A binder for this site on a nucleotidyltransferase domain-containing protein from Actinomycetes has to cover a largely helical, leucine-rich surface while accommodating the acidic, basic and histidine side chains around it. Burying the greasy parts risks stripping water from polar groups that then need new partners. All structures and outcomes here are computed, so any verdict on binding reflects modelling and not experiment.

Target sequence: MTALVPSLDGPVLEALARTSRPVTGREMHRLAGAGSESGVRLVLTRLVEHGLVNASQAGRATLYVANREHVAWPLVEGLVNLRREFFGRLRQLAASWPLVPVTVAVFGSAARGDGDVDSDIDVLVVRAAGDDTAWDSQLGDLRERIAAWTGNACQVYELTEDELAEHIAVREPIVDDWRRDAAVVFGQPVDRLTTKGAP

Starting minibinder: SKEKIIKLVEEIQENAENPQEALQILYELNKAIKENPEVPFDFSIRFLLVNLLIAILRDNPESVNKVAEKLKEKIEGS

This is the structural model for those sequences.
Amino acid sequence: MTALVPSLDGPVLEALARTSRPVTGREMHRLAGAGSESGVRLVLTRLVEHGLVNASQAGRATLYVANREHVAWPLVEGLVNLRREFFGRLRQLAASWPLVPVTVAVFGSAARGDGDVDSDIDVLVVRAAGDDTAWDSQLGDLRERIAAWTGNACQVYELTEDELAEHIAVREPIVDDWRRDAAVVFGQPVDRLTTKGAP
Amino acid sequence: SKEKIIKLVEEIQENAENPQEALQILYELNKAIKENPEVPFDFSIRFLLVNLLIAILRDNPESVNKVAEKLKEKIEGS
């Protein structure tokens, strides 16, 4: 759900849903895979205030666990299922294309969990050179489908393999964003692609 | 009915500054949509319900109202 929910609440709720034992804020940050440890603790504090999370003390550490009896818990389950469905739809779409991408990944504020309800959904597409018209058609369809599913605009960051290598060579700042935050839906992991050309 | 569902969304808006009450109404809204054949429980409706949950949990009445308006628009267009 990290890629679809425009706040850190999504990744934290997803991690809580998958965790059956009380854990520290540091462990919750590791499980959420997004944001800063202090940002995760702020979310946990809010969730405790709303009753969705129970907090307890173990020595100097605070332990957090989901309150699955909360009336809002079915919505938390819905959040977890939405992420899986969204990635599945993107994967199916990319797999259906006559021109197969090297990588499709979601990134940006939606992937980091620091966006809001109006934040664009940023998608990285790495592809082979050539066939520009066919690629424009496939990526146009991608934008249209994401908008239809979510109501949010999709910003496509499209690169050929050579353009990606050039971004890495000149150390474009966005490459660090991809390494840190990108959620791969189809094809090669971003880490593998960026280490091929990195110093 | 769609009318009942729209009323529940509006009740959430009226309680946008009261998260405990808004969450109770959200539970009822989610249930009412699932039980109503006139409103498909599709991805876009589910996405908006989850965003409404998050807006309430962030104590952000402006976001609650914004998501609620999008949800009502989607329901009326279904």

The binder initially lays helix 3 across the target's Leu75, Leu79 and Leu82. Helix 2 lies against target His50, Val71, Ala72 and Leu75, and helix 4 reaches the target loop carrying Val117 and Asp118. Every substitution is in the binder, and each trial is compared with the current lead, at first the starting design.

## Trial 1

Leu53Ile and Arg58Glu, both in helix 3, score far below the starting design. Leu53 rests on target Leu75, whereas isoleucine, branched nearer the backbone, only grazes that area. Arg58 touches target Asp9 but sits near the like-charged target Arg46. Glutamate gains a hydrogen bond to target Ser7 yet puts negative charge beside Asp9, probably trading one repulsion for another.

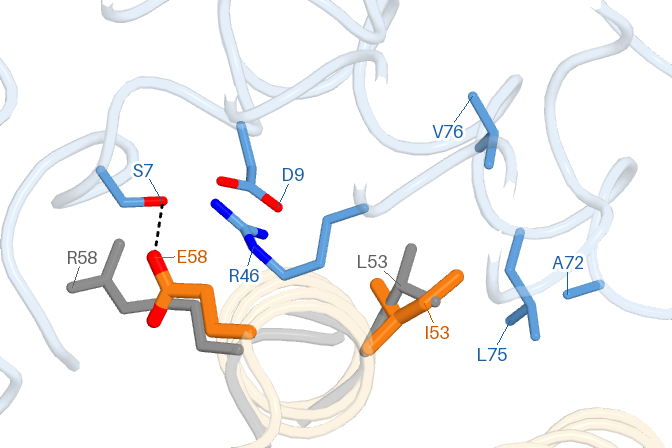
Arg58Glu and Leu53Ile near target Ser7, Asp9, Arg46 and Leu75, with old side chains gray, new ones orange and target residues blue. In every panel, a dashed line is a polar contact in that particular model; some don't hold up in repeat predictions, and the text doesn't count them.

## Trial 2

At the same positions, Leu53Phe and Arg58His come out ahead in the prediction. Phenylalanine extends the Leu75 contact to target Leu52, Val76 and Leu79. Histidine hydrogen-bonds to both target Asp9 and target Arg46, and a largely neutral ring that can donate and accept plausibly suits a spot between opposite charges. Either substitution may supply the gain, and both enter the current lead.

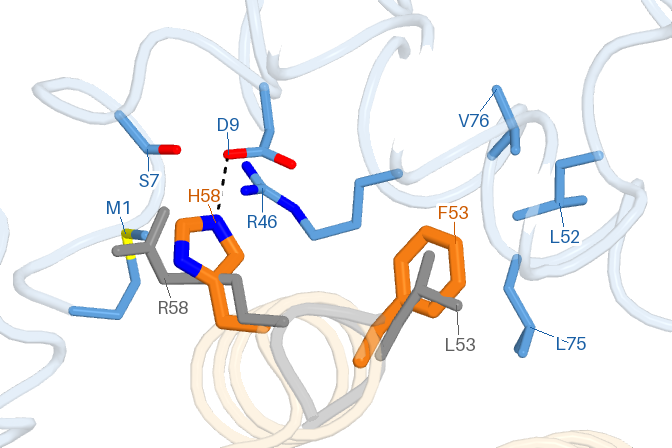
Arg58His and Leu53Phe with target Asp9, Arg46, Leu52, Leu75 and Val76.

## Trial 3

Ile54Met with Leu57Tyr, again in helix 3, scores below the current lead. Methionine meets the same target residues as isoleucine, Asp9 and Leu79. Tyrosine keeps the backbone hydrogen bond to target His50 and adds contact with target Asp9, Arg46, Leu47 and Leu52, while binder Pro19 loses His50. The wider contact does not explain the decline, though the ring may crowd this corner.

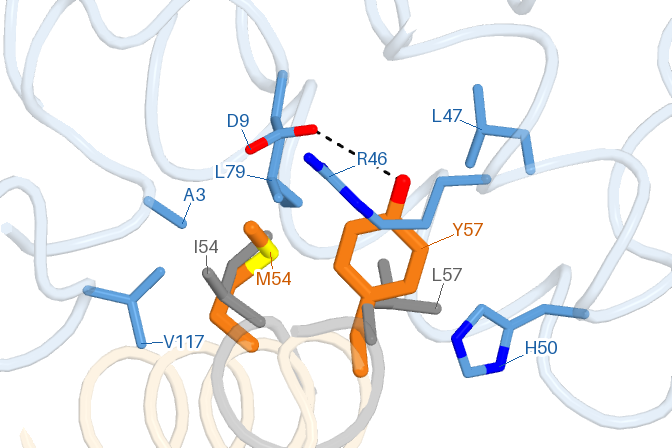
Leu57Tyr and Ile54Met with target Asp9, Arg46, Leu47, His50 and Leu79.

## Trial 4

The prediction puts the helix 3 pair Phe43Leu and Ile54Thr behind the current lead. Phe43 spans target Leu82, Glu85, Phe86, Arg89, Trp149 and Thr150, and leucine no longer reaches Phe86 or Thr150. Threonine gives up target Asp9 and Leu79 for Val5. Both substitutions reduce the nonpolar surface on offer, a likely source of the loss.

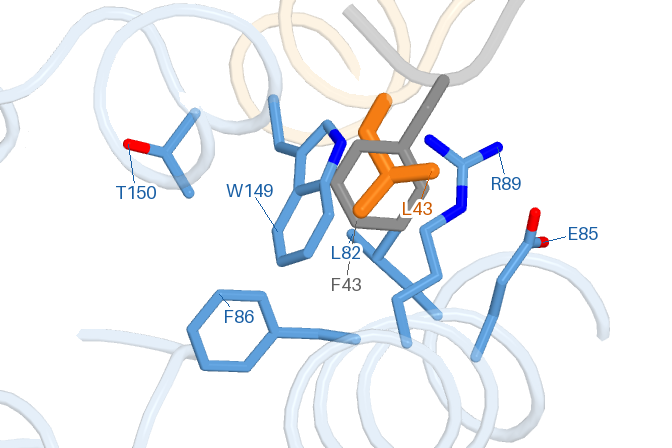
Phe43Leu among target Leu82, Glu85, Phe86, Arg89, Trp149 and Thr150.

## Trial 5

Phe47Tyr and Val50Ala in helix 3, with Ser63Gly in helix 4, score above the current lead. Tyrosine retains the contacts with target Leu82 and Thr150, adds Leu4 and hydrogen-bonds to Asn152, giving its hydroxyl a partner. Alanine only brushes target Leu79 and Leu82, where valine sat against them, and position 63 has no consistent target contact with either residue. The hydrogen bond is an attractive explanation, but it is not isolated. All three substitutions are carried forward.

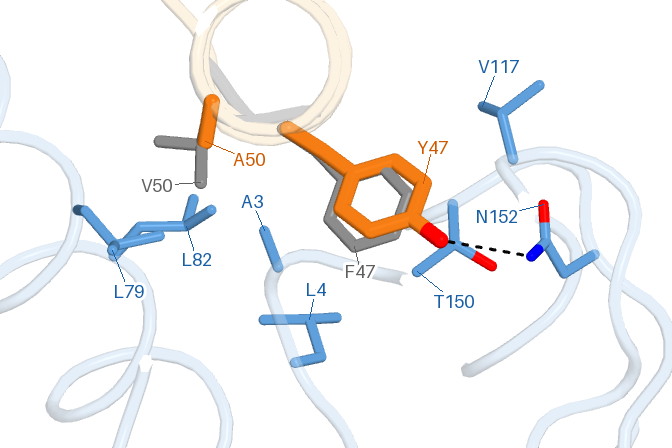
Phe47Tyr and Val50Ala with target Leu4, Leu79, Leu82, Thr150 and Asn152.

## Trial 6

With Phe43Tyr and Phe53Trp, the design comes out far behind in the prediction. Tyr43 keeps its neighbours and hydrogen-bonds to the backbone of target Leu82, while Trp53 additionally reaches target Leu13. However, the binder shifts position: its Pro19, Tyr27 and Tyr47 lose target His50, Pro74 and Leu82, respectively. One or both larger rings may fit only by displacing the rest of the interface.

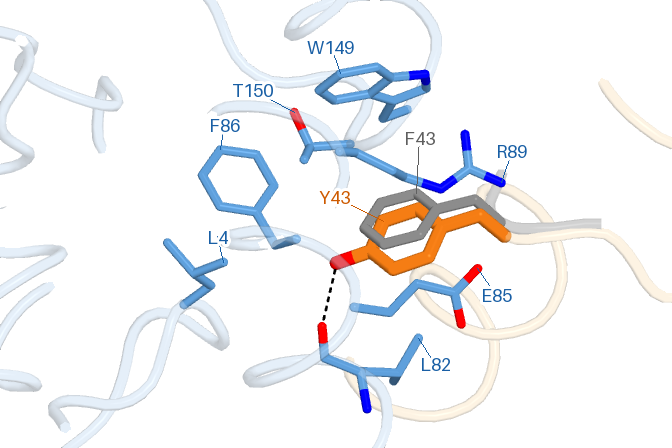
Phe43Tyr beside target Leu82, Glu85, Phe86, Arg89 and Trp149.

## Trial 7

Three helix 3 substitutions, Arg46Phe, Ala50Leu and Leu57Ser, score far below the current lead. The binder can no longer be placed with confidence, so new contacts cannot be read. Phenylalanine cannot reproduce binder Arg46's salt bridge to target Glu85, leucine adds bulk facing target Leu79 and Leu82, and serine removes most of the side chain covering target His50 and Leu52. Any of these could contribute.

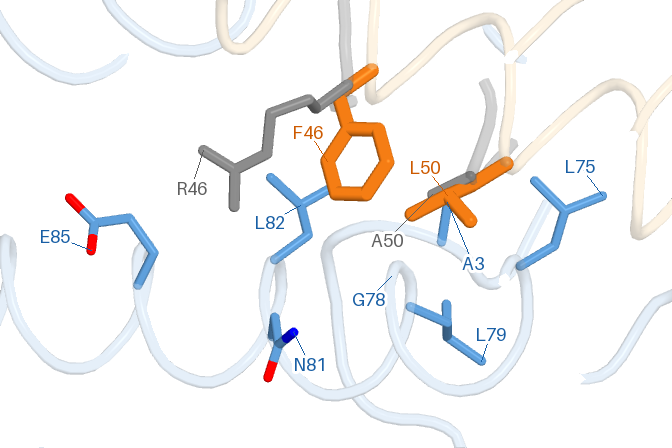
Ala50Leu and Arg46Phe shown with target Leu79, Leu82 and Glu85.

## Trial 8

Tyr27Trp in helix 2 and Asp59Glu in the loop after helix 3 come out behind in the prediction. Tyrosine covers target Val71 and Pro74, but the larger tryptophan keeps only Val71. Aspartate scarcely meets target His50; glutamate reaches it but also approaches target Glu49. Poorer ring fit and repulsion between the acids are both plausible costs.

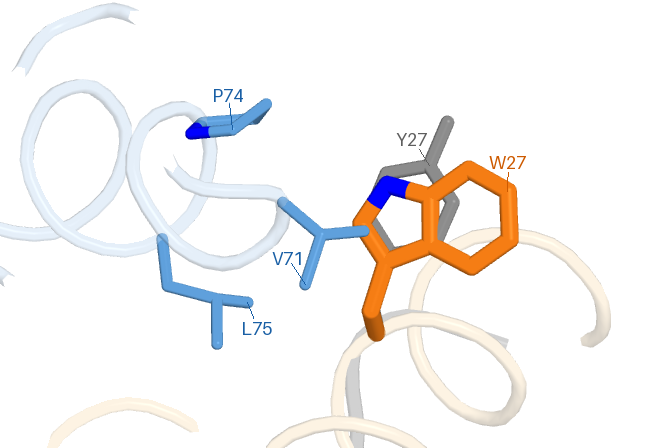
Tyr27Trp beside target Val71, Pro74 and Leu75.

## Trial 9

Combining Gln20His and Tyr27Met in helix 2 with Leu57Glu yields a design that scores below the current lead. His20 reaches target His50, which glutamine did not reliably touch. Methionine exchanges target Val71 for Ala72 and Leu75, keeping Pro74. Glu57 stays against target His50 and Leu52 and still hydrogen-bonds to His50, though no longer through the backbone. Partly burying a carboxylate may cost more than these contacts return.

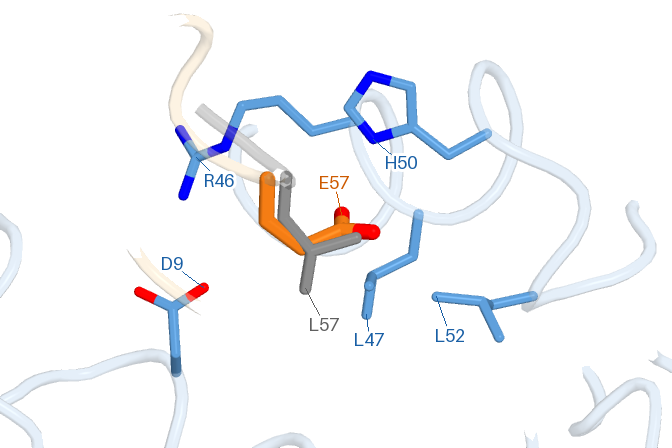
Leu57Glu with target Arg46, Leu47, His50 and Leu52.

## Trial 10

Tyr27Trp, now paired with Ala50Trp, scores far below the current lead. Trp27 again loses target Pro74. Trp50 reaches target Leu13 and Leu79, well beyond alanine's light touch, while binder Tyr47 loses its hydrogen bond to target Asn152. The drop exceeds that of trial 8, which shares Tyr27Trp, suggesting that a large ring at position 50 disturbs its neighbours.

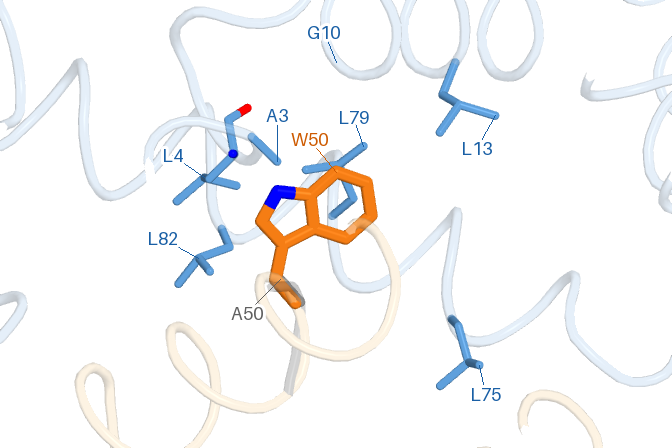
Ala50Trp among target Leu4, Leu13, Leu75, Leu79 and Leu82.

## Trial 11

The helix 3 substitutions Arg46Val and Leu48Ile leave the design far behind in the prediction. Valine maintains contact with target Leu82 but forfeits the salt bridge to target Glu85. Position 48 loses only a glancing contact with target Val117. The missing charge pair seems the likelier cause, although two added beta-branched residues may also weaken the helix.

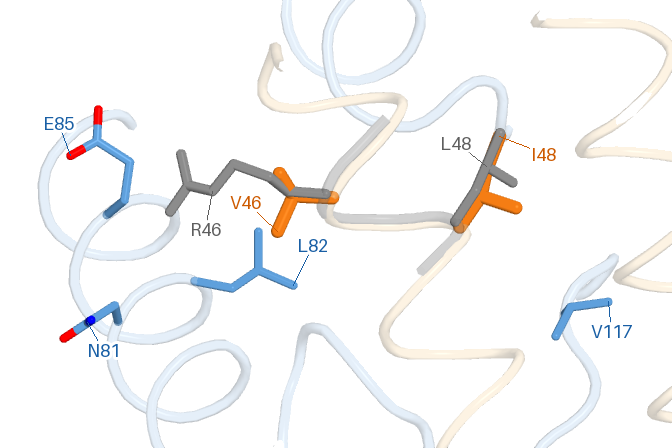
Arg46Val and Leu48Ile with target Leu82, Glu85 and Val117.

## Trial 12

Gln20Glu, Ile56Leu and Lys66Arg together score about level with the current lead, which is retained. Position 20 still has no stable target contact, and position 56 in helix 3 still only skims target His50. In helix 4, Lys66 pairs with target Asp116 and Asp118 and touches Val117, whereas arginine keeps just the Asp116 salt bridge. Preserving positive charge near this acidic loop may be sufficient.

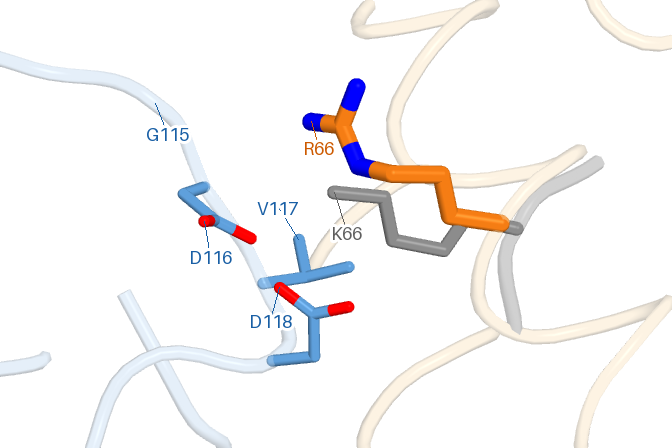
Lys66Arg beside target Asp116, Val117 and Asp118.

## Trial 13

Pro19Leu in helix 2, together with Leu57Glu, comes out behind in the prediction. Leu19 touches target His50 as proline does. Glu57 keeps the backbone hydrogen bond to His50, adds another and forms a salt bridge with target Arg46, but it leaves target Leu52 and approaches the negative Asp9. As in trial 9, a carboxylate may be an expensive replacement for leucine's nonpolar cover.

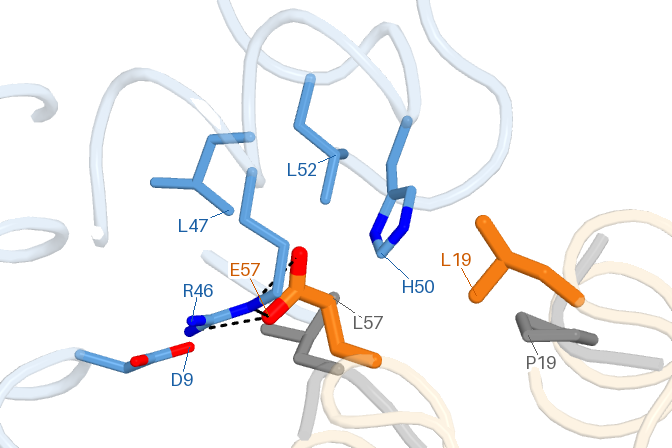
Leu57Glu and Pro19Leu with target Asp9, Arg46, Leu47, His50 and Leu52.

## Trial 14

The prediction is essentially unchanged by Asp59Met and Val67Ile, and neither is adopted. Methionine in the loop loses aspartate's faint contact with target His50. In helix 4, isoleucine lies against target Val117 just as valine does, so its extra carbon appears to add little.

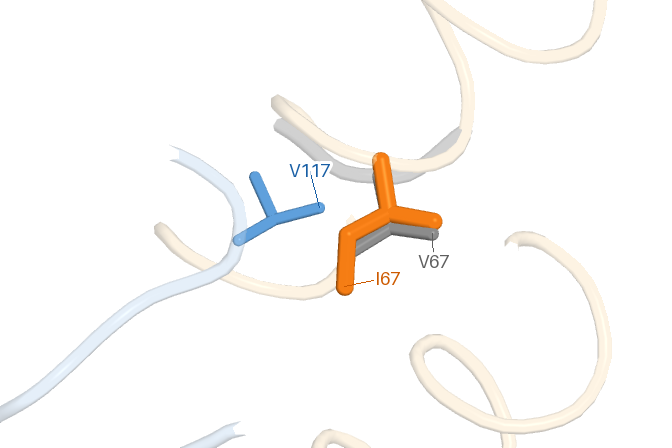
Val67Ile against target Val117.

## Trial 15

Phe43Arg, Tyr47Phe and His58Ser, all in helix 3, score below the current lead. Arg43 keeps only target Trp149 from phenylalanine's broad patch and brings positive charge near target Arg89. Phe47 lacks the hydroxyl that bonds to target Asn152, and serine appears too short to replace histidine's hydrogen bonds to target Asp9 and Arg46. Binder Lys70 also loses its salt bridge to target Asp118, so the decline has several possible sources.

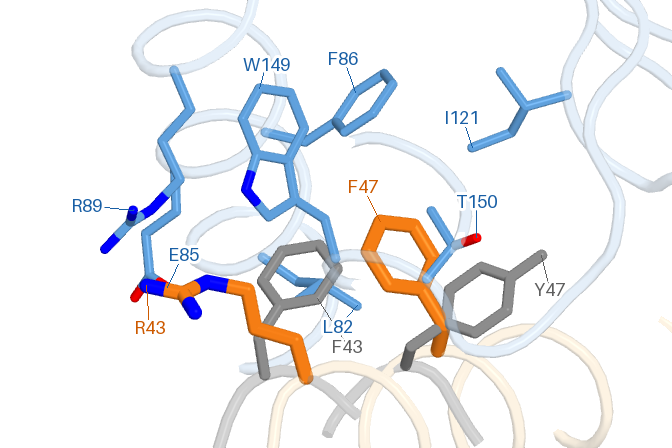
Tyr47Phe and Phe43Arg with target Leu82, Phe86, Arg89, Trp149 and Thr150.

## Trial 16

Leu23Arg in helix 2, paired with Asp59Glu, falls behind in the prediction. Arginine abandons leucine's contact with target Ala72 to hydrogen-bond with target His50. Meanwhile, binder Pro19 loses His50, binder Leu57 loses its backbone bond to it, and binder Tyr27 loses target Pro74. The new bonds seem to displace existing interactions, and Glu59 again sits near the like-charged target Glu49.

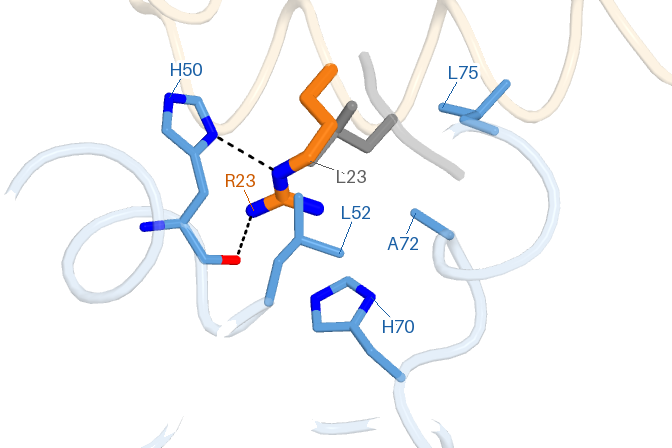
Leu23Arg near target His50, His70, Ala72 and Leu75.

## Trial 17

A design with Asn51Tyr and Leu57Gln in helix 3 scores below the current lead. Asn51 hydrogen-bonds to the backbone of target Ala3 and touches Val117. Tyrosine gives up that bond while spreading onto target Leu4, Pro6 and Asp116. Gln57 hydrogen-bonds to target His50 but loses the backbone bond and the target Leu52 contact. The added ring surface apparently does not offset these losses.

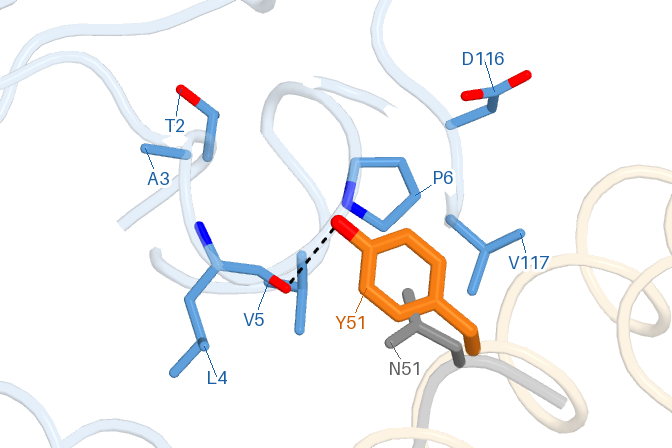
Asn51Tyr with target Ala3, Leu4, Pro6, Asp116 and Val117.

## Trial 18

Phe43Asn and Arg46His come out far behind in the prediction. Of phenylalanine's partners, the small, polar asparagine keeps only target Trp149. Histidine still touches target Leu82 but makes no salt bridge to Glu85, and binder Tyr47 loses its bond to target Asn152. This end of helix 3 thus gives up both nonpolar cover and polar pairing, which probably explains the large drop.

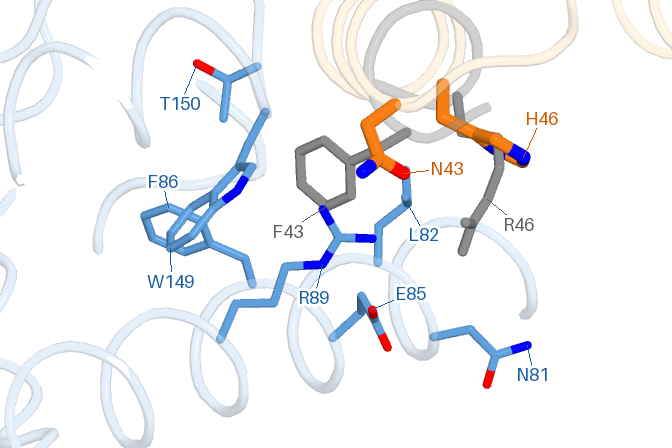
Phe43Asn and Arg46His with target Leu82, Glu85, Phe86, Arg89 and Trp149.

## The resulting design and what the target favors

The best design overall comes from trial 5 and carries Phe47Tyr, Val50Ala, Leu53Phe, Arg58His and Ser63Gly. It scores far above the starting design, with a confidently predicted interface.

Final sequence: SKEKIIKLVEEIQENAENPQEALQILYELNKAIKENPEVPFDFSIRYLLANLFIAILHDNPEGVNKVAEKLKEKIEGS

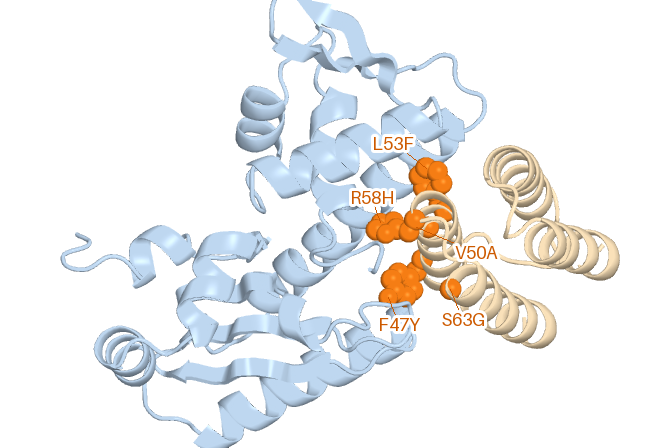
The final complex, with the target pale blue, the binder pale orange and side chains that differ from the start as orange spheres.

The predictions favor a binder whose helix 3 carries the interface with closely fitted rings: phenylalanine at 43 against target Phe86 and Trp149, tyrosine at 47 reaching target Asn152, and phenylalanine at 53 over target Leu52, Leu75 and Val76. Alongside them, position 50 is best kept small, with isoleucine at 54 and leucine at 57. The favored polar partners are arginine at 46 for target Glu85, asparagine at 51 for the target Ala3 backbone, and histidine at 58 between target Asp9 and Arg46. On the flanks, Leu23 and Tyr27 are worth keeping, while position 66 appears to accept lysine or arginine and position 67 valine or isoleucine.

The predictions disfavor tryptophan at 27, 50 or 53, polar replacements at 57, glutamate at 58 or 59, and any tested replacement of binder Phe43 or Arg46. Because every trial combines substitutions, these single-position preferences remain inferences. Across them, added contacts are a poor guide to predicted binding when they come with a nearby like charge or the loss of existing interactions.